The starting design was a 64-residue minibinder that lay against its target, a glyoxalase/bleomycin resistance/dioxygenase family protein from Gammaproteobacteria, with two helices doing most of the touching. All structures and binding outcomes here were predicted by computation, and none came from an assay.

Target sequence: MKPTAILIHVPNVAEGVVWYQQAFPQARAEYLPEFDFTLLHVGDFTIEVVQADEKVSEGKKGTVLYWQVKSLDAALEYLTSIGAKLYRGPMLIDGNNRMCQLEDPFGNLIGLKGQ

Starting design: NEKLSDKVIDEVAELFAERLKSMLENGEATPEGIGRFLKRMLNFIKNKDISKEEFLKKFIKHLQ

Predicted structure:
Amino acid sequence: MKPTAILIHVPNVAEGVVWYQQAFPQARAEYLPEFDFTLLHVGDFTIEVVQADEKVSEGKKGTVLYWQVKSLDAALEYLTSIGAKLYRGPMLIDGNNRMCQLEDPFGNLIGLKGQ
Amino acid sequence: NEKLSDKVIDEVAELFAERLKSMLENGEATPEGIGRFLKRMLNFIKNKDISKEEFLKKFIKHLQ
């Protein structure tokens, strides 16, 4: 198996896409006109912002994807400046490596790992 | 307010620069999009008590 995508459920897809493009500055947007849908490419991986419904919605329970960053402090400062909130940590993992969780403006969690 | 190290300030300036470059590439550099970007960056500078001149020097360097 190979990781390929994360689906992020939000109340408003247009607002979610705008925010996630800000949150991942190196993401490449690809608009799919047949589906009226925007893929956010981070290398071979995609961030897919999708409409929440009764079955699957935003939340802070369950699985959290962690992203490698160069500097945890810089990522925290940048992401909080655009509307994320520190949810848990930072905490040491091993040596100088740390991790934390941020809440996006919609109520989902984003994990970060870095120095 | 805790003061950020010069290294962290430079790294944040790089992230803002990467966001602006992405906006230009993706066609998001509308007057409204640029306005929101500038407001957020300037609010960050103000809230962290960072020299505007110092931050803008780093930011412009990362745009190149």

The binder's first helix ran along a target helix bearing Asp73, Ala74, Glu77 and Tyr78, then reached across to the target's Gln21, Gln22 and the loop around Pro25. The binder's Val8, Val12, Leu15 and Phe16 supplied nonpolar contact, while its Glu11 and Glu14 paired with the target's Ser71 and Lys70. From the second helix, the binder's Arg40, Phe44 and Lys48 met the target's Gln22, Glu77, Ser81 and Ile82. Each mutant carried one edit to the best design so far.

The first mutant changed asparagine 26 to glutamate, and predicted binding was about unchanged from the starting design. In the first helix, Asn26 had only grazed the target's Gln21, Ala27 and Ala29. The longer glutamate rested on Ala29 and hydrogen-bonded to its backbone, and the binder's Glu25 gained a salt bridge to the target's Arg28. However, the binder's Leu15 and Ser22 each lost a contact, so gains and losses may have cancelled. The edit was not kept.

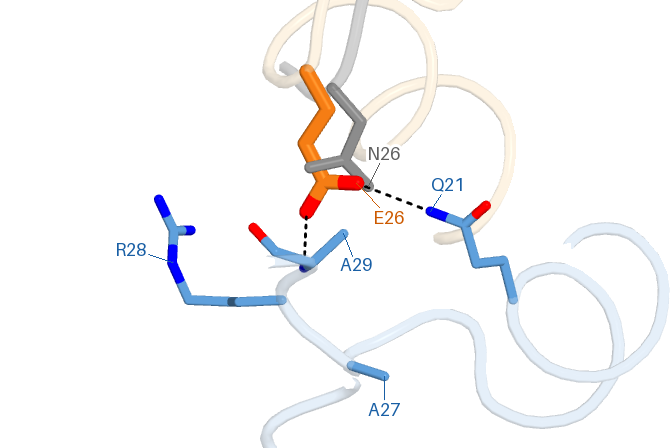
Asparagine 26 to glutamate near the target's Gln21, Ala27, Arg28 and Ala29, with the old side chain gray, the new one orange and target residues blue. Each close-up shows one of several predicted models, with close polar atoms joined by dashes; the text goes by what most predictions agree on, which may be fewer bonds.

For valine 12 to threonine, the predicted verdict was a gain. This first-helix valine had packed against the target's Ala74, whereas threonine, similar in shape but bearing a hydroxyl, only brushed Ala74, Glu77 and Tyr78. That lighter touch does not explain the gain. The benefit may have arisen farther along, where the binder's Arg19 formed hydrogen bonds to the target backbone at Gln21 and Phe24. This mutant became the best design so far.

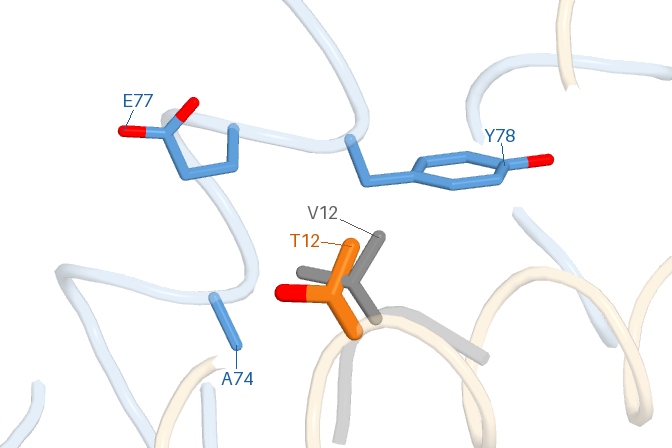
Valine 12 to threonine beside the target's Ala74, Glu77 and Tyr78.

Changing glutamate 14 to lysine sent predicted binding sharply downward. From the first helix, Glu14 had made a salt bridge with the target's Lys70. Lysine found no lasting partner, and the new backbone bonds from the binder's Arg19 disappeared too. The likely reason is that an attractive charge pair had been exchanged for two positive groups. Glutamate stayed.

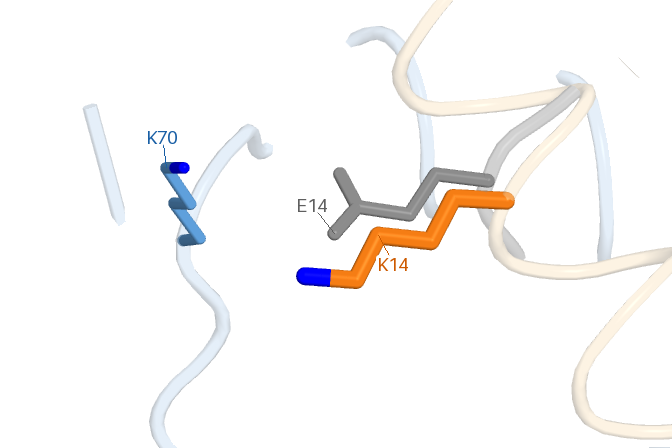
Glutamate 14 to lysine near the target's Lys70.

Modeling suggested that, with glutamate 11 changed to proline, the binder lost affinity. Proline touched the target's Ser71 and Ala74 but could not reproduce glutamate's hydrogen bond to Ser71, and the binder's Arg19 lost its backbone bonds. Proline also lacks the amide hydrogen that a helix uses, which may have added strain to the first helix. The edit was dropped.

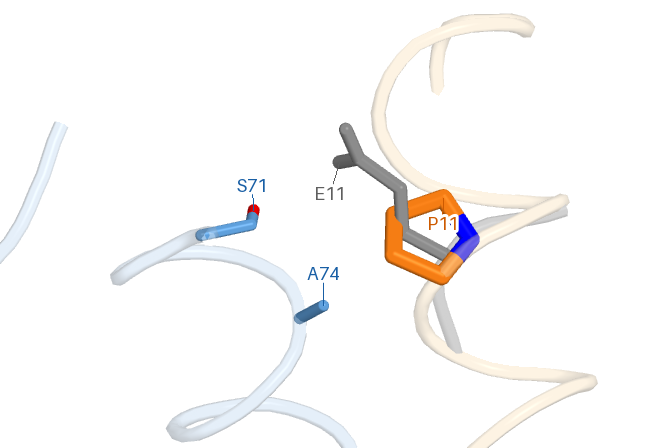
Glutamate 11 to proline beside the target's Ser71 and Ala74.

With glutamate 18 changed to phenylalanine, the computed call was weaker binding than in the best design so far. Glu18, in the first helix, had lain against the target's Pro25, and the ring touched both Pro25 and Gln26. Yet the binder's Arg19 lost its bond to the target's Phe24 backbone, and the binder's Ser22 and Asn26 gave up contacts with the target's Gln26 and Arg28. A bulky ring perhaps disturbed the fit along this loop, and it was not retained.

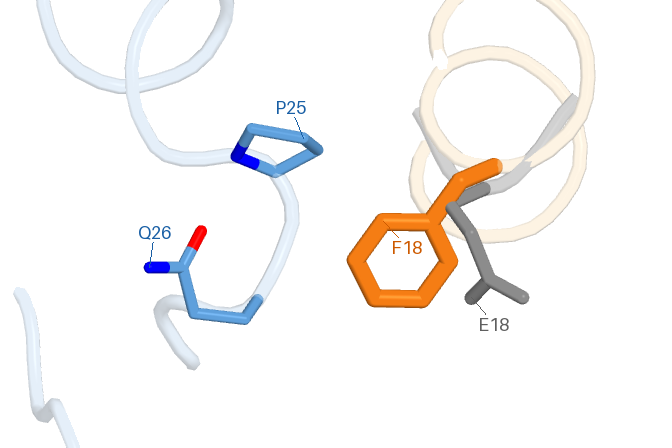
Glutamate 18 to phenylalanine against the target's Pro25 and Gln26.

The modeled verdict on glutamate 11 to asparagine was a loss. Asparagine still touched the target's Ser71 but made no hydrogen bond to it, and the binder's Arg19 again lost its backbone bonds. Since asparagine and proline failed in similar ways, the position probably needed glutamate's reach or charge, and polarity alone was insufficient. Glu11 remained.

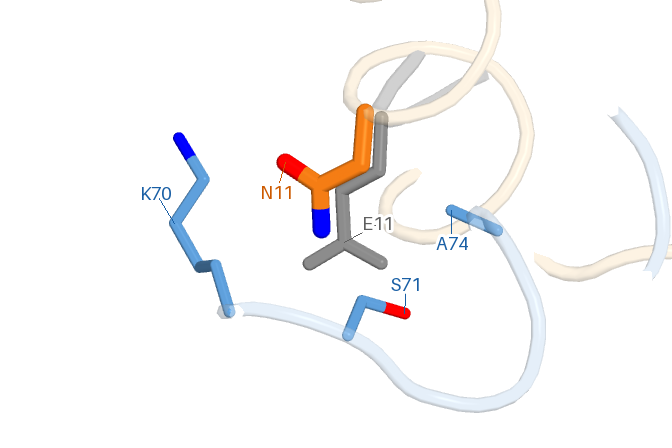
Glutamate 11 to asparagine near the target's Lys70, Ser71 and Ala74.

For asparagine 26 to valine, the predicted direction was steeply downward. In the best design so far, Asn26 hydrogen-bonded to the backbone of the target's Ala27 and lay against Arg28. The valine mutant could not be placed on the target with confidence and was discarded. Glutamate had been tolerated here earlier, which suggests that this edge of the target suited a polar side chain able to bond to backbone.

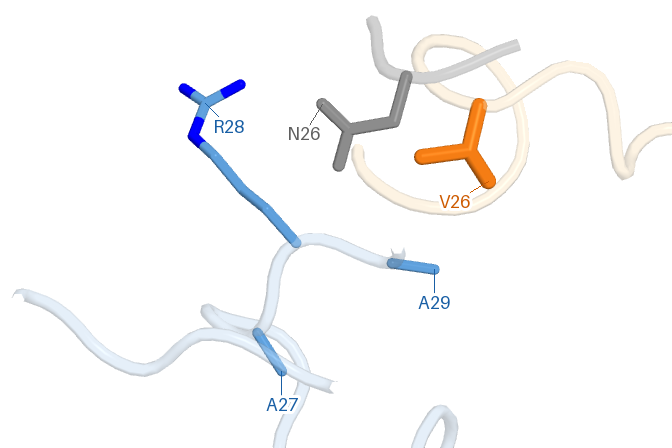
Asparagine 26 to valine near the target's Ala27, Arg28 and Ala29.

Modeling indicated that changing glutamate 18 to arginine cost the binder much of its affinity. Glutamate had rested on the target's Pro25, but the mutant had no reliable bound arrangement from which to read contacts. Both phenylalanine and arginine added bulk and removed a negative charge, and either effect could have mattered. Glutamate was retained.

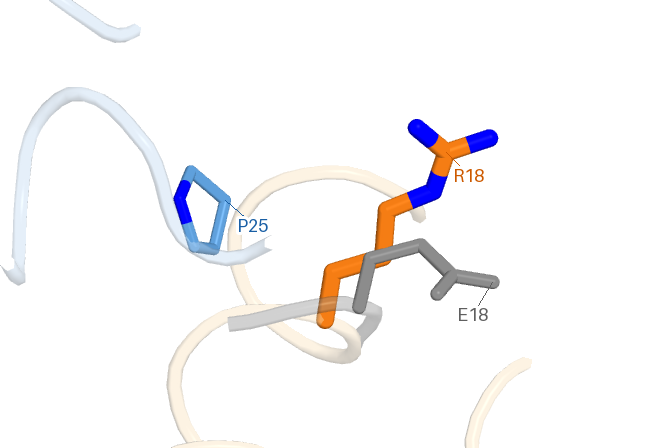
Glutamate 18 to arginine near the target's Pro25.

The next mutant changed leucine 4 to tyrosine, and its predicted binding was greatly weakened. Leu4, in the loop before the first helix, had packed against the target's Glu77, whose side-chain carbons offer some nonpolar surface. With tyrosine, the binder's placement became uncertain. The larger, stiffer ring may have fitted that spot poorly, and the edit was set aside.

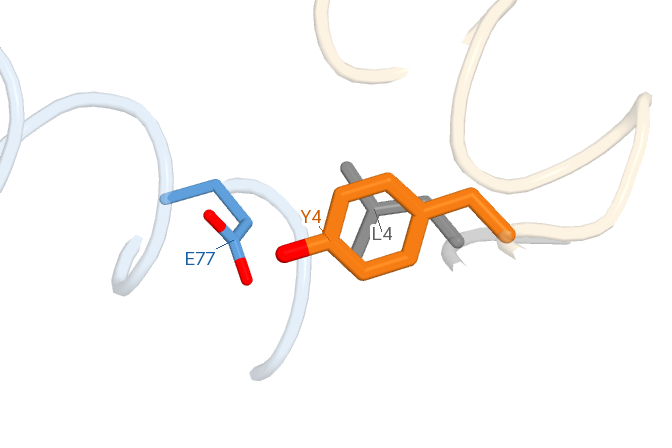
Leucine 4 to tyrosine near the target's Glu77, with the mutant laid onto the earlier design's pose.

For arginine 40 to isoleucine, the computed verdict was a gain. From the second helix, Arg40 had touched the target's Ile82 and hydrogen-bonded to its backbone. Isoleucine gave up that bond and packed against both Ser81 and Ile82. A compact nonpolar group plausibly suited this end of the target helix better than a long charged one. The gain came even though the binder's Arg19 lost its bond to the target's Phe24 backbone. This mutant, carrying Thr12 and Ile40, became the best design so far.

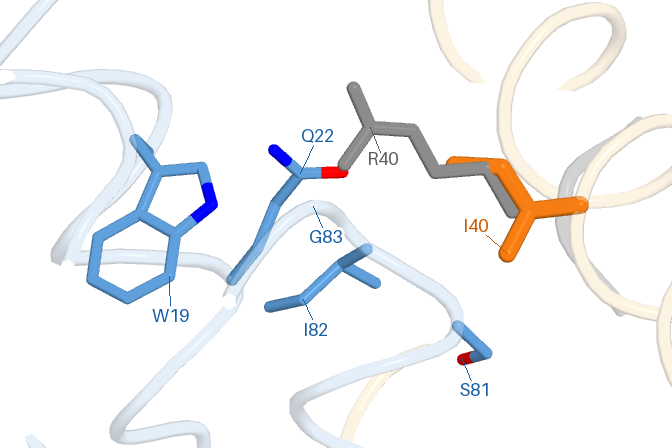
Arginine 40 to isoleucine among the target's Trp19, Gln22, Ser81, Ile82 and Gly83.

Changing phenylalanine 16 to valine moved predicted binding in neither direction to speak of. Both side chains reached from the first helix to the target's Tyr78. In the mutant, the binder's Thr12 also settled against Tyr78 and its Arg19 regained the bond to the target's Phe24, perhaps offsetting the smaller side chain. An aromatic ring thus seemed dispensable, but with no clear gain, Phe16 stayed.

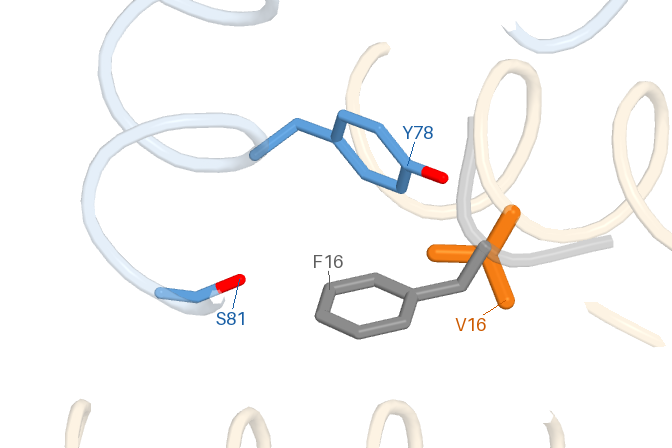
Phenylalanine 16 to valine beside the target's Tyr78 and Ser81.

Modeling suggested a large loss of affinity upon changing serine 22 to tyrosine. This small first-helix residue had sat against the target's Pro25 and hydrogen-bonded to its backbone. No convincing complex emerged for the mutant. Tyrosine also has a hydroxyl, but carries it beyond a ring that probably had no room so close to the target loop. Serine was kept.

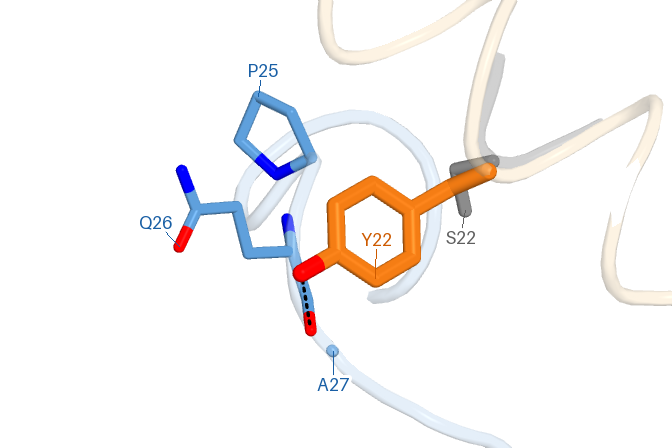
Serine 22 to tyrosine near the target's Pro25, Gln26 and Ala27.

With arginine 19 changed to asparagine, the predicted call was much weaker binding. Arg19 had stretched from the first helix to the target's Gln22. The shorter asparagine touched Pro25 instead, and the whole binder shifted, pulling its Glu18 and Ser22 off the target's Pro25. Arginine's length and hydrogen-bond donors may have helped hold the helix in register. The edit was rejected.

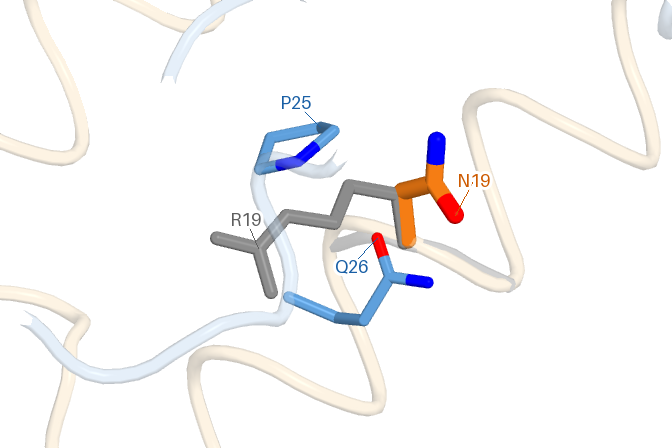
Arginine 19 to asparagine near the target's Pro25 and Gln26, with the old binder laid onto the new pose.

The computed verdict on valine 8 to tyrosine was a heavy loss. Early in the first helix, Val8 had lain against the target's Asp73. The tyrosine mutant had no dependable placement, so the cause can only be inferred: a large ring may have wedged the binder and target helices apart. Valine stayed.

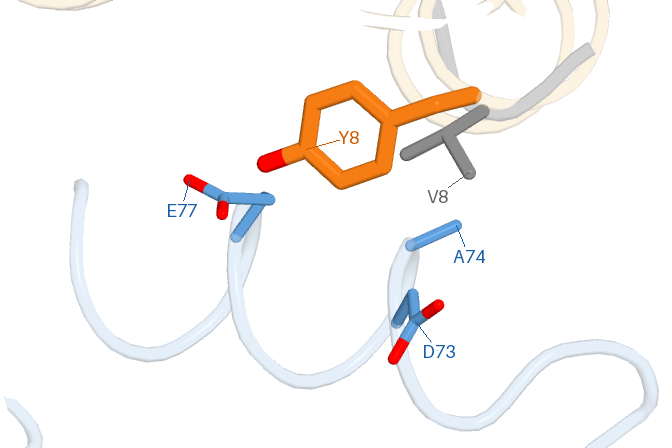
Valine 8 to tyrosine near the target's Asp73, Ala74 and Glu77, with the mutant laid onto the earlier design's pose.

For leucine 4 to valine, predicted binding went far downward. Valine touched the target's Glu77 just as leucine had, and the modest rearrangements around the binder's Ser22 and Asn26 do not account for so large a drop. Because both a larger and a smaller replacement fared badly, leucine's particular shape may have mattered, and it was retained.

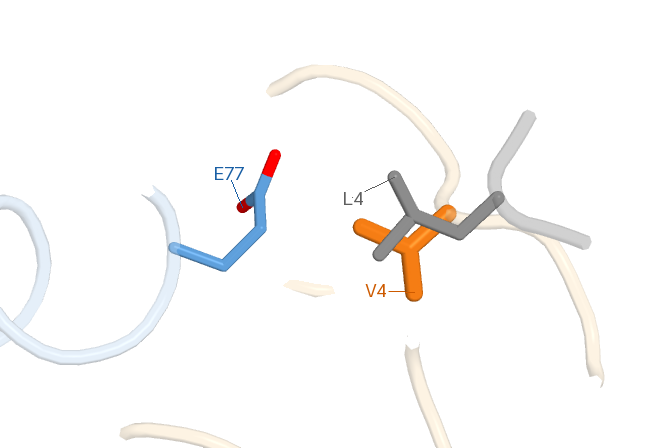
Leucine 4 to valine beside the target's Glu77.

Modeling suggested that the binder retained about the same affinity with glutamate 28 changed to aspartate. In the loop between the binder's helices, Glu28 had only skimmed the target's Gln21. Aspartate hydrogen-bonded to Gln21, and the binder's Arg19 came to touch it as well. Either acid apparently served at this edge, and the added bond brought no clear benefit, so the edit was not carried forward.

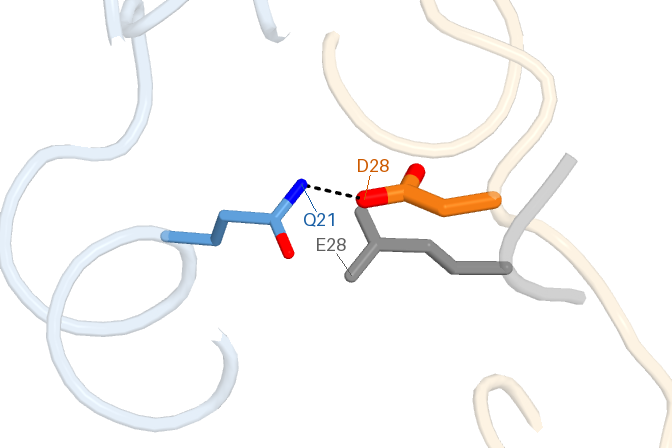
Glutamate 28 to aspartate beside the target's Gln21.

With threonine 12 changed to aspartate, the modeled call was far weaker binding than in the best design so far. Threonine had lightly touched the target's Ala74, Glu77 and Tyr78, while the aspartate mutant could not be positioned reliably. Valine and threonine were both uncharged, and a negative charge near the target's Asp73 and Glu77 was probably repelled and costly to bury. Thr12 remained.

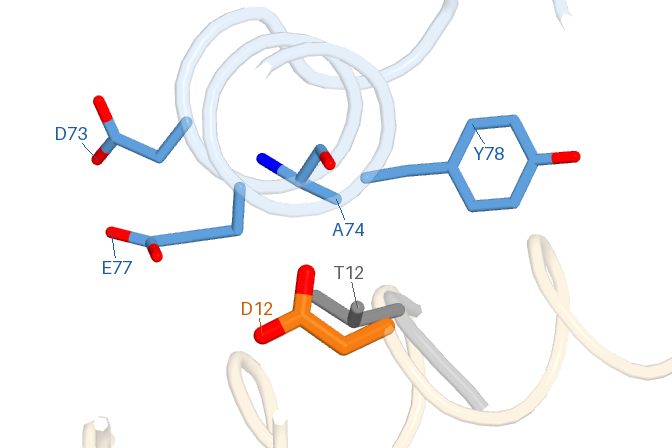
Threonine 12 to aspartate near the target's Asp73, Ala74, Glu77 and Tyr78, with the mutant laid onto the earlier design's pose.

For arginine 19 to proline, the predicted verdict was a large loss. Proline met the target's Gln26 in place of Gln22, and the binder shifted again. Its Glu18 left the target's Pro25 for a salt bridge with Lys70, while its Glu11 came close to the like-charged Asp73 of the target. As with asparagine, losing arginine's reach seemed to unseat the helix, and proline may also have bent it. Arginine was kept.

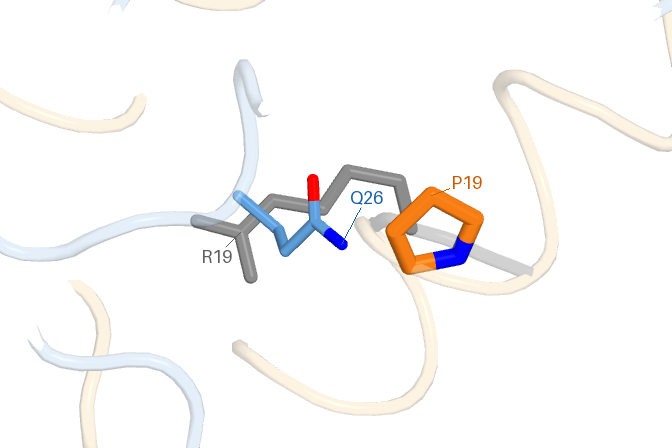
Arginine 19 to proline near the target's Gln26, with the old binder laid onto the new pose.

Changing serine 51 to aspartate moved predicted binding upward. This position lay in a loop after the second helix, and neither residue made a lasting contact with the target. Elsewhere, the binder's Arg19 gained hydrogen bonds to the target backbone at Phe24 and Pro25, and its Ser22 traded packing on the target's Pro25 for Gln26. Any benefit was presumably indirect, and the contacts do not show how it arose. This mutant became the best design so far.

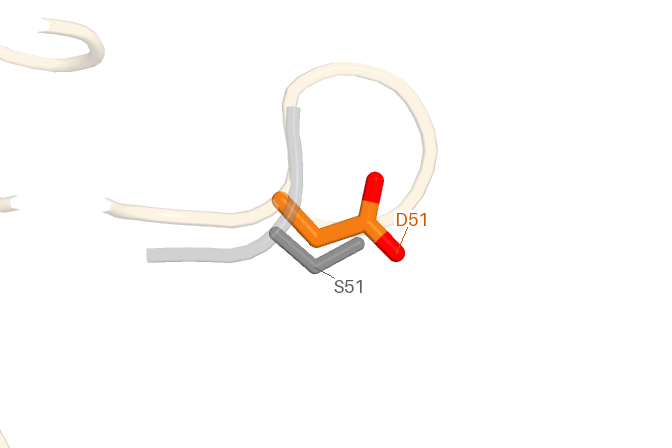
Serine 51 to aspartate, with no target residue close enough to be drawn.

The best design overall combined valine 12 to threonine, arginine 40 to isoleucine and serine 51 to aspartate. It was predicted to bind far better than the start, with a confidently modeled interface.

Final design: NEKLSDKVIDETAELFAERLKSMLENGEATPEGIGRFLKIMLNFIKNKDIDKEEFLKKFIKHLQ

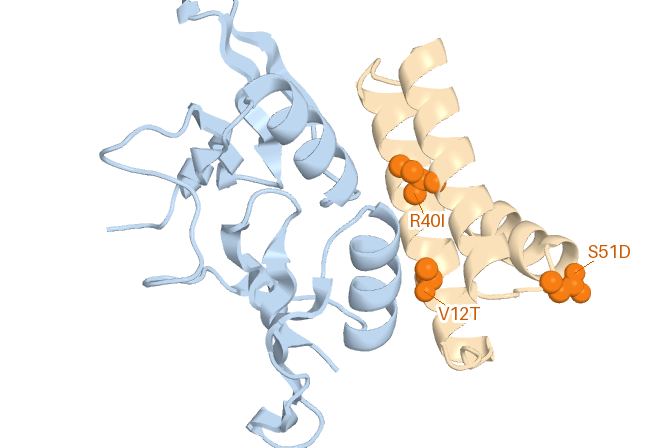
The whole final complex, with the target pale blue, the binder pale orange and the side chains that differ from the start as orange spheres.

Along the target's helix, the predictions favored modestly sized, uncharged binder side chains: leucine at 4 against Glu77, valine at 8 against Asp73, threonine at 12 near Ala74 and isoleucine at 40 against Ile82. Either phenylalanine or valine at 16 served against the target's Tyr78. The binder's Leu15, Phe44 and Lys48 also held this helix, though they were never varied. Beside it, glutamates at binder positions 11 and 14 were favored as partners for the target's Ser71 and Lys70.

Around the target's Pro25 loop, the predictions favored polar side chains of the right length. The binder's Arg19 finished with hydrogen bonds to the target backbone at Gln21, Phe24 and Pro25, supported by glutamate at binder position 18, a small serine at 22, asparagine or glutamate at 26 and either acid at 28. Away from the interface, aspartate was preferred to serine at 51.

The predictions disfavored aromatic rings at binder positions 4, 8, 18 and 22, positive charge at 14 and 18, negative charge at 12, valine at 4 and 26, and asparagine or proline at 11 and 19.